A nanobody against ribosomal protein bS16

A histidine, the only one in the chain, sat in a loop at this binding site, between an exposed leucine on a strand and a charged helical turn. The target was bS16 from Spirochaetota, a protein of the small ribosomal subunit, and the binder was a 126-residue nanobody. All structures and outcomes here came from computational prediction, and none was measured.

Target sequence: MVKIRLKRFGTKKRPYYRIVVAESRNPRDGRVLDEVGLYHPIEKDPEKQIVVKEEQVREWLKRGAQPSETVKRLLNKKNITVK

Starting nanobody: QVQLVESGGGLVQAGGSLRLSCAASGNIFIIPRMGWYRQTPGSQRELVATISGFSTGYAGNTNYVDSVKGRFTISGDNAKNTVYLQMSSLKPEDTAVYYCNLVAPNDRRGEYGNYWGQGTQVTVSS

Here is the predicted structure of the unmutated complex.
Amino acid sequence: MVKIRLKRFGTKKRPYYRIVVAESRNPRDGRVLDEVGLYHPIEKDPEKQIVVKEEQVREWLKRGAQPSETVKRLLNKKNITVK
Amino acid sequence: QVQLVESGGGLVQAGGSLRLSCAASGNIFIIPRMGWYRQTPGSQRELVATISGFSTGYAGNTNYVDSVKGRFTISGDNAKNTVYLQMSSLKPEDTAVYYCNLVAPNDRRGEYGNYWGQGTQVTVSS
């Protein structure tokens, strides 16, 4: 199963995430296949808060990668509609 | 290191056109925003145009200073990390050094850096 999920980085005060594509037999321990974006939750500039490699994301979705609930919300904010 | 290479400046008659290009190279993971600024001697560097969210076949979100709307068009090629500024109906007041700007992660603490090119002179004669 290929998933698109957040991988946490940064510090407790300044968290940020990479949006990763991972093959997972175990949650949280899957091998990262691709890195397709960034999420900075405390960033005020919307264009820096959520940044995605749109073409790569669309290709992974086409190949059946399953985004997490949080990733779905982020992608929808960037007009990459995921049901 | 991130490097920006600008091209396309020069001398042109009023009413003419120029196309500026800026290619970004180096270890760049992702680019939330690129843009063009300009500066005349004795003034602050001013925004001309920005583009974000661009990809191959997608125009992206663009923003322009009022004085260039309808005359300048910013576009990008995300696959090449390149931004263009098509300048038309040029006026003498467009004479300036034009700088390419790139916003990208600096790899430390997840912060974004601003990167600048060396500038290219655009001179519009009457």
């Amino acid at each position: 199963m290929v998933k698109i999920r957040l991988k946490r980085f940064g510090t407790k005060k300044r968290p940020y995430y990479r949006i990763v594509v991972a093959e997972s037999r175990n949650p949280r321990d899957g091998r990262v296949l691709d890195e397709v974006g960034l999420y900075h939750p405390i960033e005020k500039d919307p264009e820096k808060q959520i940044v995605v490699k749109e073409e790569q994301v669309r290709e992974w979705l086409k190949r059946g990668a399953q985004p997490s609930e949080t990733v779905k919300r982020l992608l929808n904010k960037k007009n990459i509609t995921v049901k | 290191q991130v490097q920006l290479v600008e091209s396309g400046g020069g001398l042109v008659q009023a009413g003419g056109s120029l196309r500026l290009s800026c290619a970004a190279s180096g270890n760049i993971f992702i680019i939330p925003r690129m843009g063009w600024y300009r500066q005349t001697p004795g003034s602050q560097r001013e925004l001309v145009a920005t583009i974000s969210g661009f990809s191959t076949g997608y125009a992206g979100n663009t923003n322009y200073v009022d004085s260039v709307k309808g005359r300048f068009t910013i576009s990008g090629d995300n696959a090449k990390n390149t931004v263009y500024l098509q300048m038309s109906s040029l006026k003498p007041e467009d004479t300036a050094v034009y700088y390419c700007n790139l916003v990208a992660p600096n790899d430390r603490r997840g912060e974004y850096g601003n990167y600048w090119g060396q500038g290219t002179q655009v001179t519009v004669s009457s």

Numbering runs sequentially along each chain, without an antibody scheme. In the starting model, Phe29 of the binder's CDR1 lay across the target's Glu35, Gly37, Leu38 and Lys53, with Ile30 against the target's Leu38, Val51, Val52 and Lys53. The binder's Arg33 formed salt bridges with the target's Asp45 and Glu47, and Ser52 of CDR2 hydrogen-bonded to the same glutamate. CDR3 reached the target around Leu38, His40 and Lys48.

P32A/G53R/Y112F, set against the starting design, had the advantage in predicted binding. In CDR2, Gly53 had only grazed the target's Glu54, whereas arginine formed a salt bridge with it and hydrogen-bonded to the backbone of the target's Lys78, despite their like charges. In CDR3, Phe112 gave up the tyrosine's Leu38 contact and hydrogen bond to the Lys48 backbone, but stayed against His40 and Lys48 and reached the target's Val51. Ala32 touched that valine as proline had. The binder's Arg108 also engaged the target's Arg18 and Glu35, while Ile30 left Leu38. The new charge pairs plausibly helped, though no substitution could be credited alone. This variant became the running best.

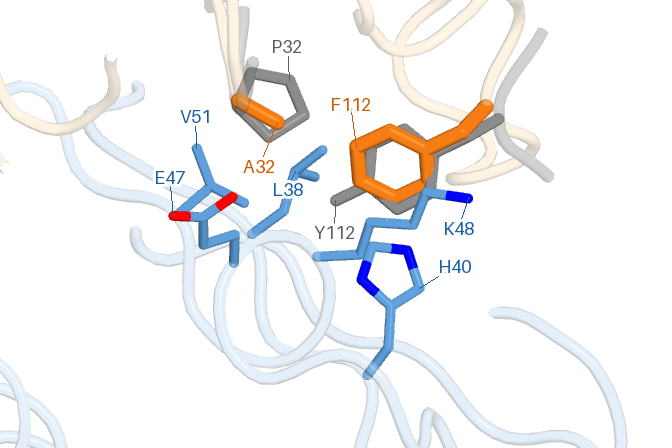
Y112F and P32A near the target's Leu38, His40, Glu47, Lys48 and Val51, with old side chains gray, new ones orange and target residues blue. Only one of the repeated predictions is pictured each time, with dashes for its possible hydrogen bonds; the discussion ignores those that don't recur across predictions.

F29Q/I30L/R53H, compared with the running best, was predicted to reduce affinity. Gln29 only brushed the target's Lys53, losing the phenylalanine's broad contact and backbone hydrogen bond. His53, shorter than arginine and mostly neutral, still touched the target's Lys78 but lost the Glu54 salt bridge. Leu30 added contacts with Gly37 and Leu38, and the binder's Tyr58 found the target's Asn79, apparently without making up the difference.

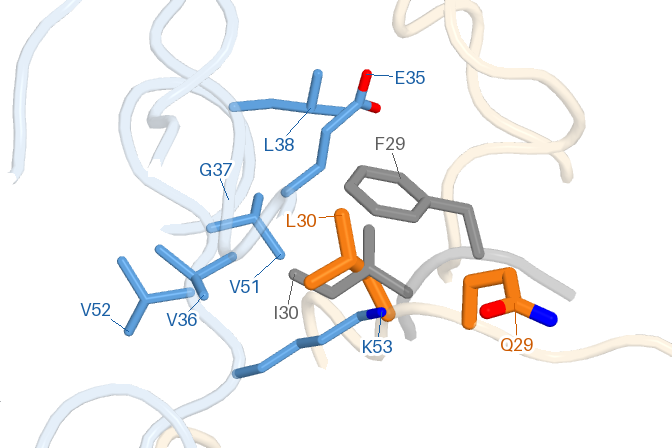
I30L and F29Q beside the target's Glu35 to Leu38 and Val51 to Lys53.

With R33F/S52D/F112A, predicted affinity fell sharply. The model could not place this variant reliably, so only the former contacts offered clues. Phenylalanine could not replace Arg33's salt bridges, aspartate at binder position 52 would put a negative charge beside the target's Glu47, and alanine would leave the space of the Phe112 ring largely empty.

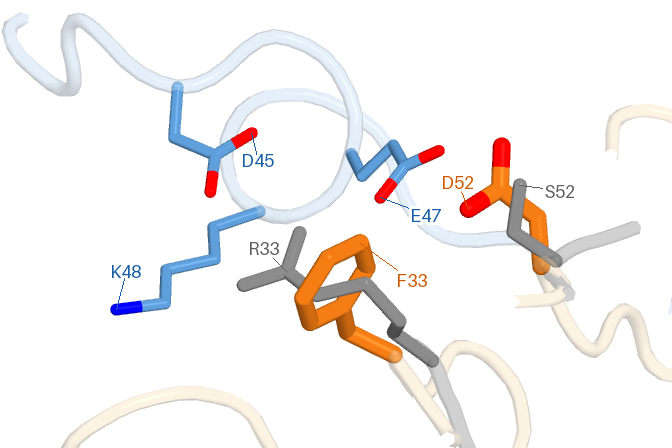
R33F and S52D, laid onto the earlier design's pose, with the target's Asp45, Glu47 and Lys48.

The A32T/R108K variant showed poorer predicted binding. Thr32 touched the target's Glu47 instead of Val51, and the binder's Ser52 lost its close fit against that glutamate. Lys108 kept arginine's charge but made no lasting contact, giving up the target's Arg18 and Glu35. Either the CDR1 shift or the CDR3 loss could have been responsible.

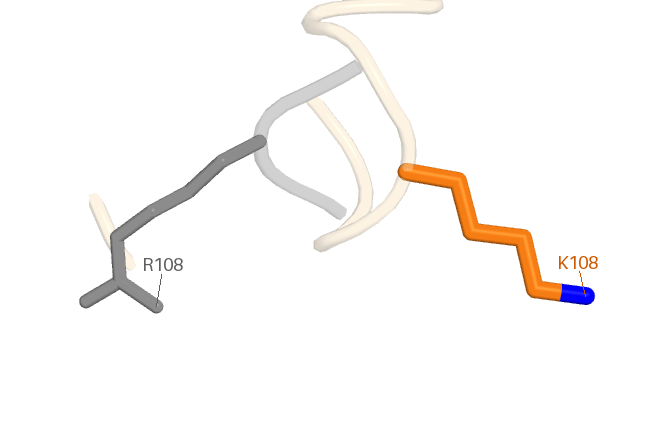
R108K, with the old binder laid onto the new pose and no target residue close enough to draw.

Between R53S/F112P and the running best, the predicted advantage went to the running best. Ser53 hydrogen-bonded to the target's Lys78 but no longer engaged Glu54, and Pro112 lost the ring's contacts with His40, Lys48 and Val51. CDR3 rearranged, with the binder's Arg109 taking over the Glu35 salt bridge from Arg108, close to the target's like-charged Arg18, and Asp107 meeting Leu38.

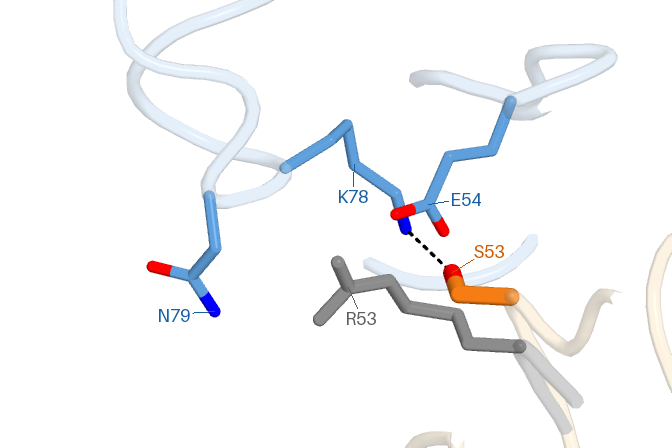
R53S with the target's Glu54, Lys78 and Asn79.

F29T/S55P/R108K was predicted to reduce affinity greatly relative to the running best. No dependable complex emerged. Threonine was probably too small to cover the strand as Phe29 had, and proline could have constrained CDR2 where Ser55 had rested against the target's Glu55. Arg108, the partner of the target's Arg18 and Glu35, was replaced too, so the cause stayed unresolved.

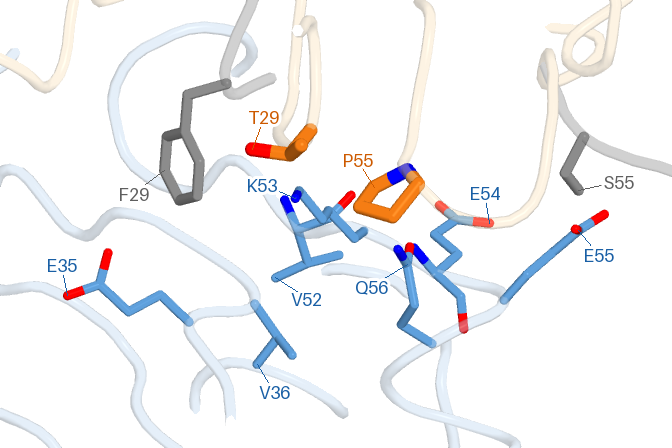
F29T and S55P, laid onto the earlier design's pose, near the target's Glu35, Val36 and Val52 to Gln56.

With R108S/R109M, predicted affinity rose substantially. Arg109 had offered only a backbone hydrogen bond to the target's Tyr16. Methionine settled against Tyr16, Arg18 and Leu38, and its backbone hydrogen-bonded to His40 in place of the binder's Gly110. Ser108 picked up the backbone bond to Tyr16, while the old Arg108 contacts with Arg18 and Glu35 disappeared, so that salt bridge was dispensable here. A flexible nonpolar side chain likely suited this patch, and removing positive charge near the target's Arg18 may also have helped. The pair was carried forward in the new running best.

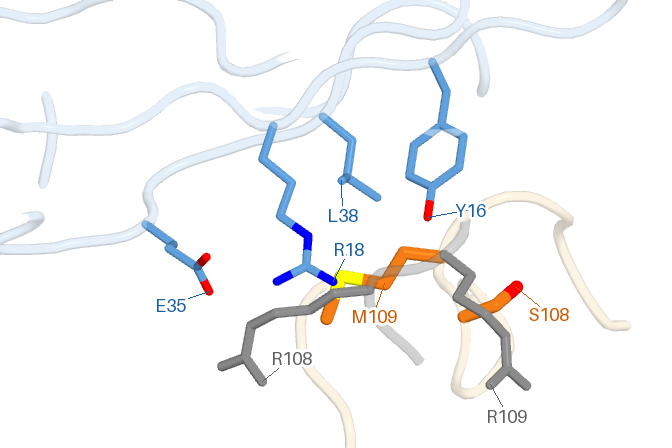
R109M and R108S with the target's Tyr16, Arg18, Glu35 and Leu38.

The R33N/T56N variant showed much poorer predicted binding. Asn33, short and neutral, held neither Asp45 nor Glu47 of the target. In CDR2, Asn56 lost threonine's backbone hydrogen bond to the target's Glu55 and merely skimmed Glu54. Although the binder's Ile30 gained Gly37, CDR3 loosened, with Ser108 releasing Tyr16 and Met109 releasing Leu38 and His40.

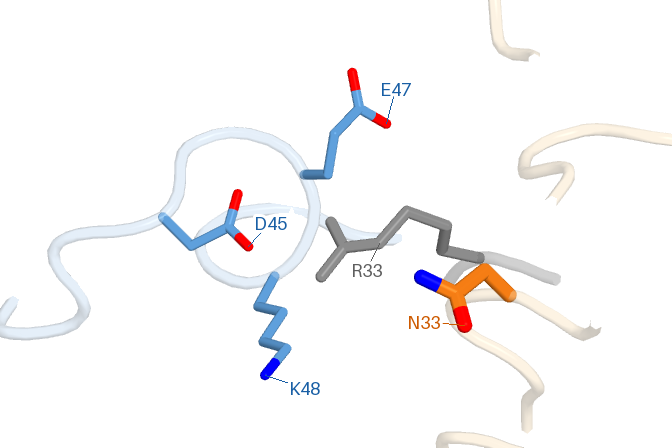
R33N with the target's Asp45, Glu47 and Lys48.

S52Q/V103A/S108P against the running best gave a wide predicted advantage to the running best. The variant had no trustworthy placement. Glutamine may have been too long where Ser52 had hydrogen-bonded to the target's Glu47, and alanine offered less surface than Val103 had to the target's Lys48. Proline, lacking an amide hydrogen, might have disturbed the backbone bond between binder position 108 and Tyr16.

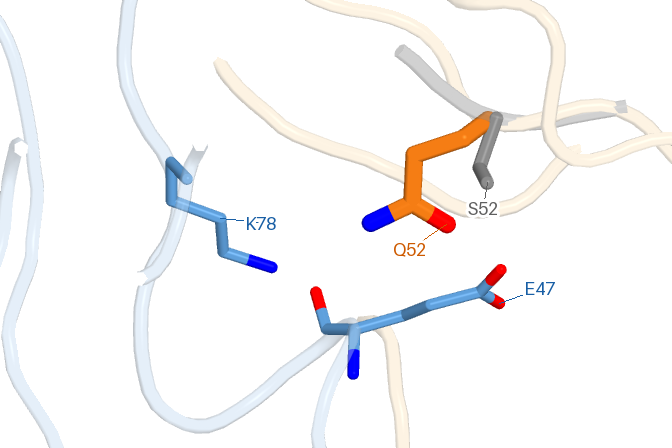
S52Q, laid onto the earlier design's pose, with the target's Glu47 and Lys78.

R33H/S108N/F112Y, compared with the running best, was predicted to weaken binding severely. Its position on the target was uncertain. Tyrosine at binder position 112 had been accommodated in the starting design, and asparagine could in principle keep Ser108's backbone bond. That left the likeliest suspect as histidine, a poor substitute for Arg33 opposite the target's carboxylates.

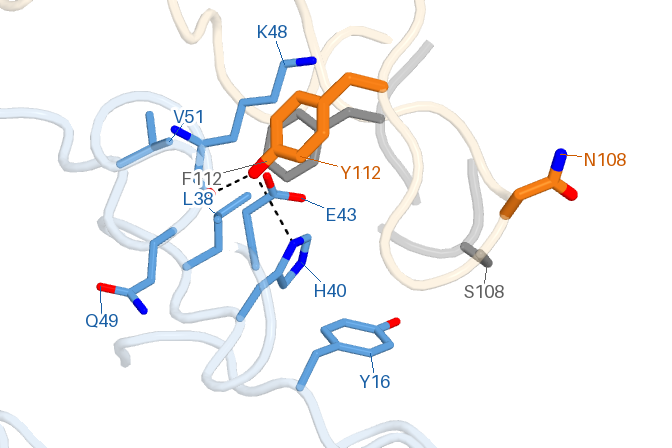
F112Y and S108N with the target's Tyr16, Leu38, His40, Glu43, Lys48, Gln49 and Val51.

With F29I/R33F/F54M, expected affinity dropped steeply. Again the model settled on no convincing arrangement. The binder's Phe54 had made no persistent target contact, so the CDR1 substitutions were easier to implicate: one replaced the flat ring over the target's strand with a branched side chain, and the other removed the charge facing Asp45 and Glu47.

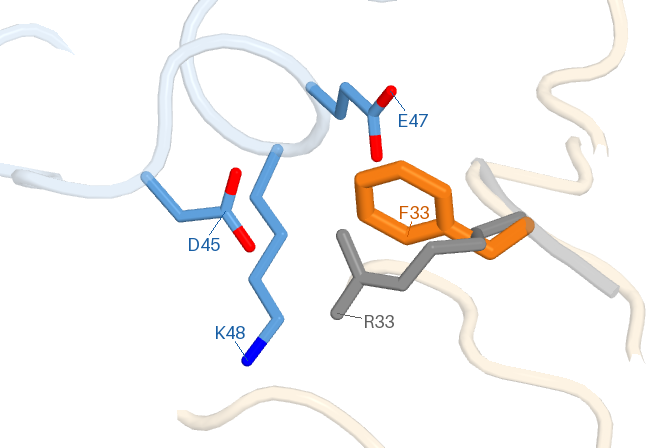
R33F, laid onto the earlier design's pose, beside the target's Asp45, Glu47 and Lys48.

The R33K/S52H variant showed far poorer predicted binding. It could not be positioned with confidence. Both binder residues had contacted the target's Glu47. Lysine preserved the charge but not arginine's broad hydrogen-bonding head, and histidine may have crowded a spot that serine had fitted.

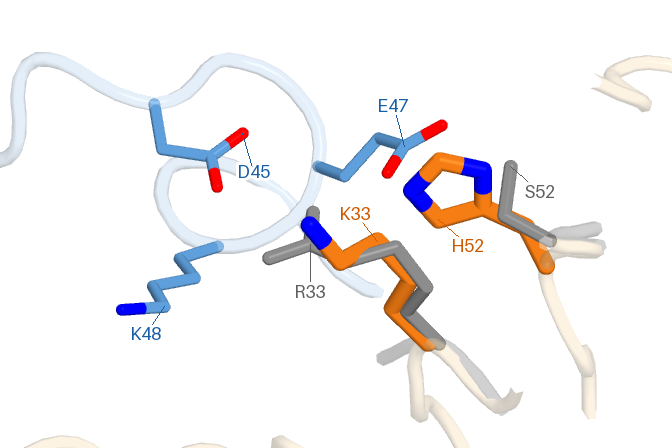
R33K and S52H, laid onto the earlier design's pose, with the target's Asp45, Glu47 and Lys48.

When F29R/R53S was weighed against the running best, the prediction strongly favored the running best. Arg29 kept the backbone hydrogen bond to the target's Lys53 and formed a salt bridge with Glu35, but it left Gly37 and Leu38 and came against the like-charged Arg18. Ser53 lost its hold on Glu54 and Lys78. The binder's Ser108 and Met109 both let go of Tyr16, and a new hydrogen bond from Ser55 to the target's Glu55 evidently did not compensate.

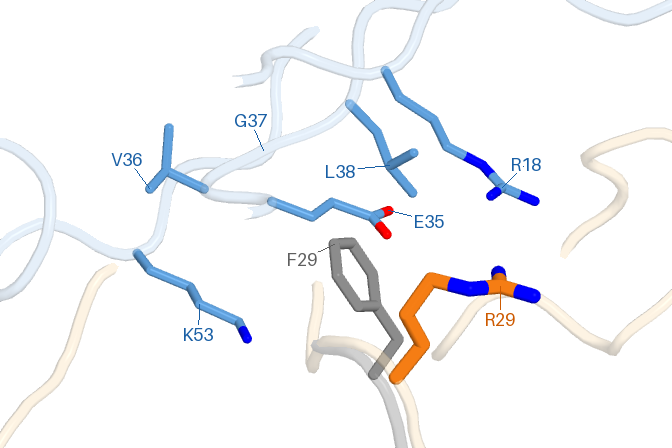
F29R with the target's Arg18, Glu35 to Leu38 and Lys53.

R33N/F112L was predicted to lower affinity markedly from that of the running best. Asn33 again lost the salt bridges to the target's Asp45 and Glu47. Leu112 stayed against His40 and Lys48 but missed Val51, which the larger ring had reached. The binder's Met109 slipped off Leu38, and the CDR3 backbone returned to its earlier bonding, position 109 with Tyr16 and Gly110 with His40.

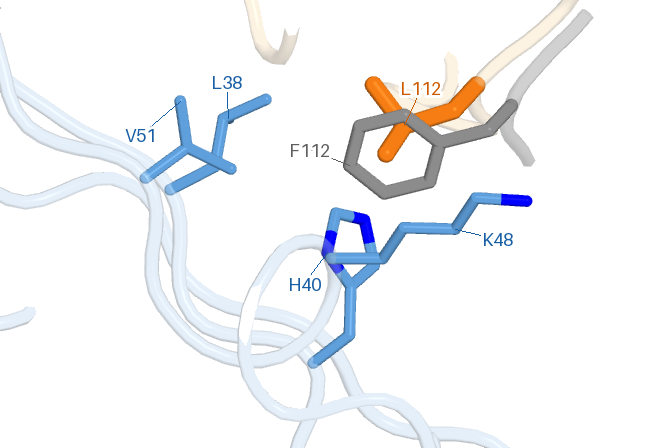
F112L with the target's Leu38, His40, Lys48 and Val51.

With F29Q/R33K, modelled affinity fell a long way. Gln29 retained the backbone hydrogen bond to the target's Lys53 without covering the strand. Lys33 paired with Glu47 but not Asp45, suggesting that charge alone did not reproduce arginine's reach across both. The binder's Glu111 gained a salt bridge to the target's Arg14, apparently too little to offset these losses.

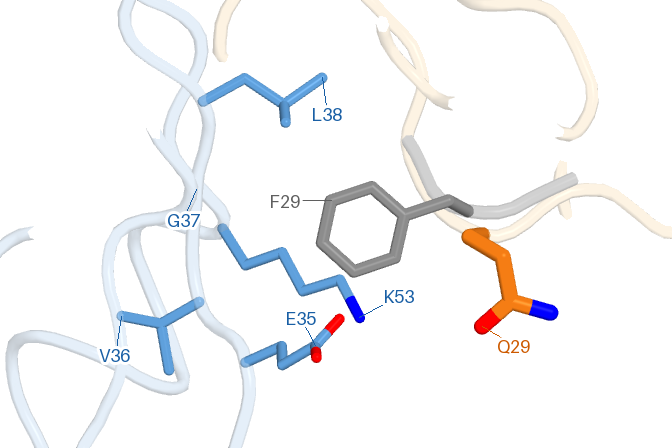
F29Q with the target's Glu35 to Leu38 and Lys53.

The R33N/S108Y variant showed much weaker predicted binding. This time Asn33 hydrogen-bonded to the target's Glu47, but it could supply no salt bridge. Tyr108 lost serine's backbone bond and only glanced off the target's Tyr16 and Arg18, while the neighboring Met109 lost Tyr16, Leu38 and His40. The bulky ring may have displaced the loop, although Met109 had also shifted in the other R33N variants.

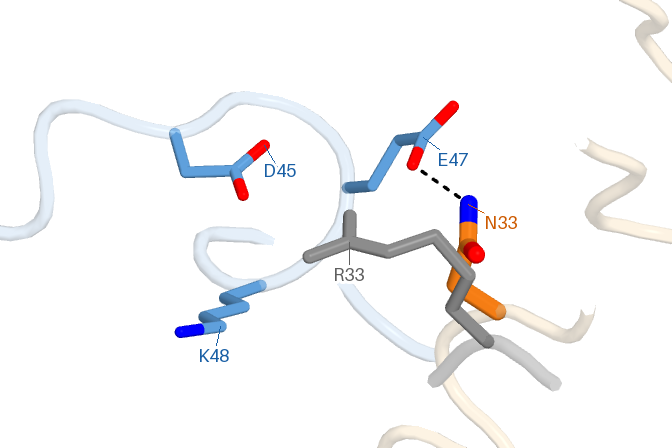
R33N near the target's Asp45, Glu47 and Lys48.

The best design overall carried P32A/G53R/Y112F together with R108S/R109M. It was predicted to bind far better than the starting nanobody, with a confidently modelled interface.

Final sequence: QVQLVESGGGLVQAGGSLRLSCAASGNIFIIARMGWYRQTPGSQRELVATISRFSTGYAGNTNYVDSVKGRFTISGDNAKNTVYLQMSSLKPEDTAVYYCNLVAPNDSMGEFGNYWGQGTQVTVSS

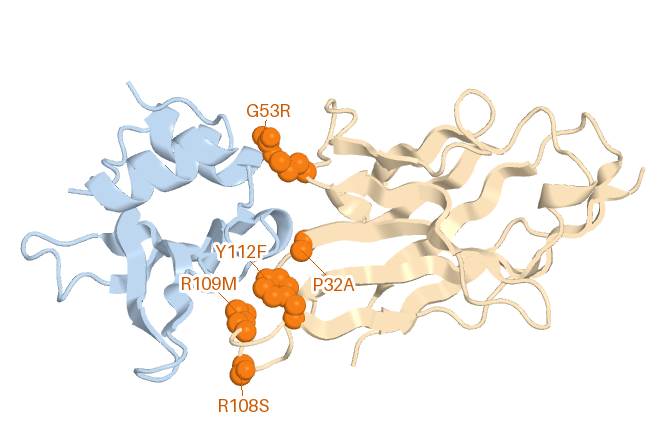
The whole final complex, with the target pale blue, the binder pale orange and side chains that differ from the start as orange spheres.

For this target, the predictions favored nonpolar cover around Leu38 and Val51, flanked by arginines facing acidic residues. On the binder, that meant phenylalanine at 29 over the strand, methionine at 109 against the target's Tyr16, Arg18 and Leu38, and phenylalanine at 112 against His40, Lys48 and Val51. They favored Arg33 spanning the target's Asp45 and Glu47, the small Ser52 beside Glu47, Arg53 reaching Glu54 and Lys78, and serine at 108 with its backbone bonded to Tyr16.

The predictions disfavored polar or smaller replacements for Phe29, nonaromatic residues at binder position 112, shorter ones at 53, and bulky or acidic ones at 52. Every variant that replaced Arg33, even with lysine, was predicted to bind far worse. Because substitutions always came in groups, these preferences remain inferences, best supported where the same loss recurred with different companions.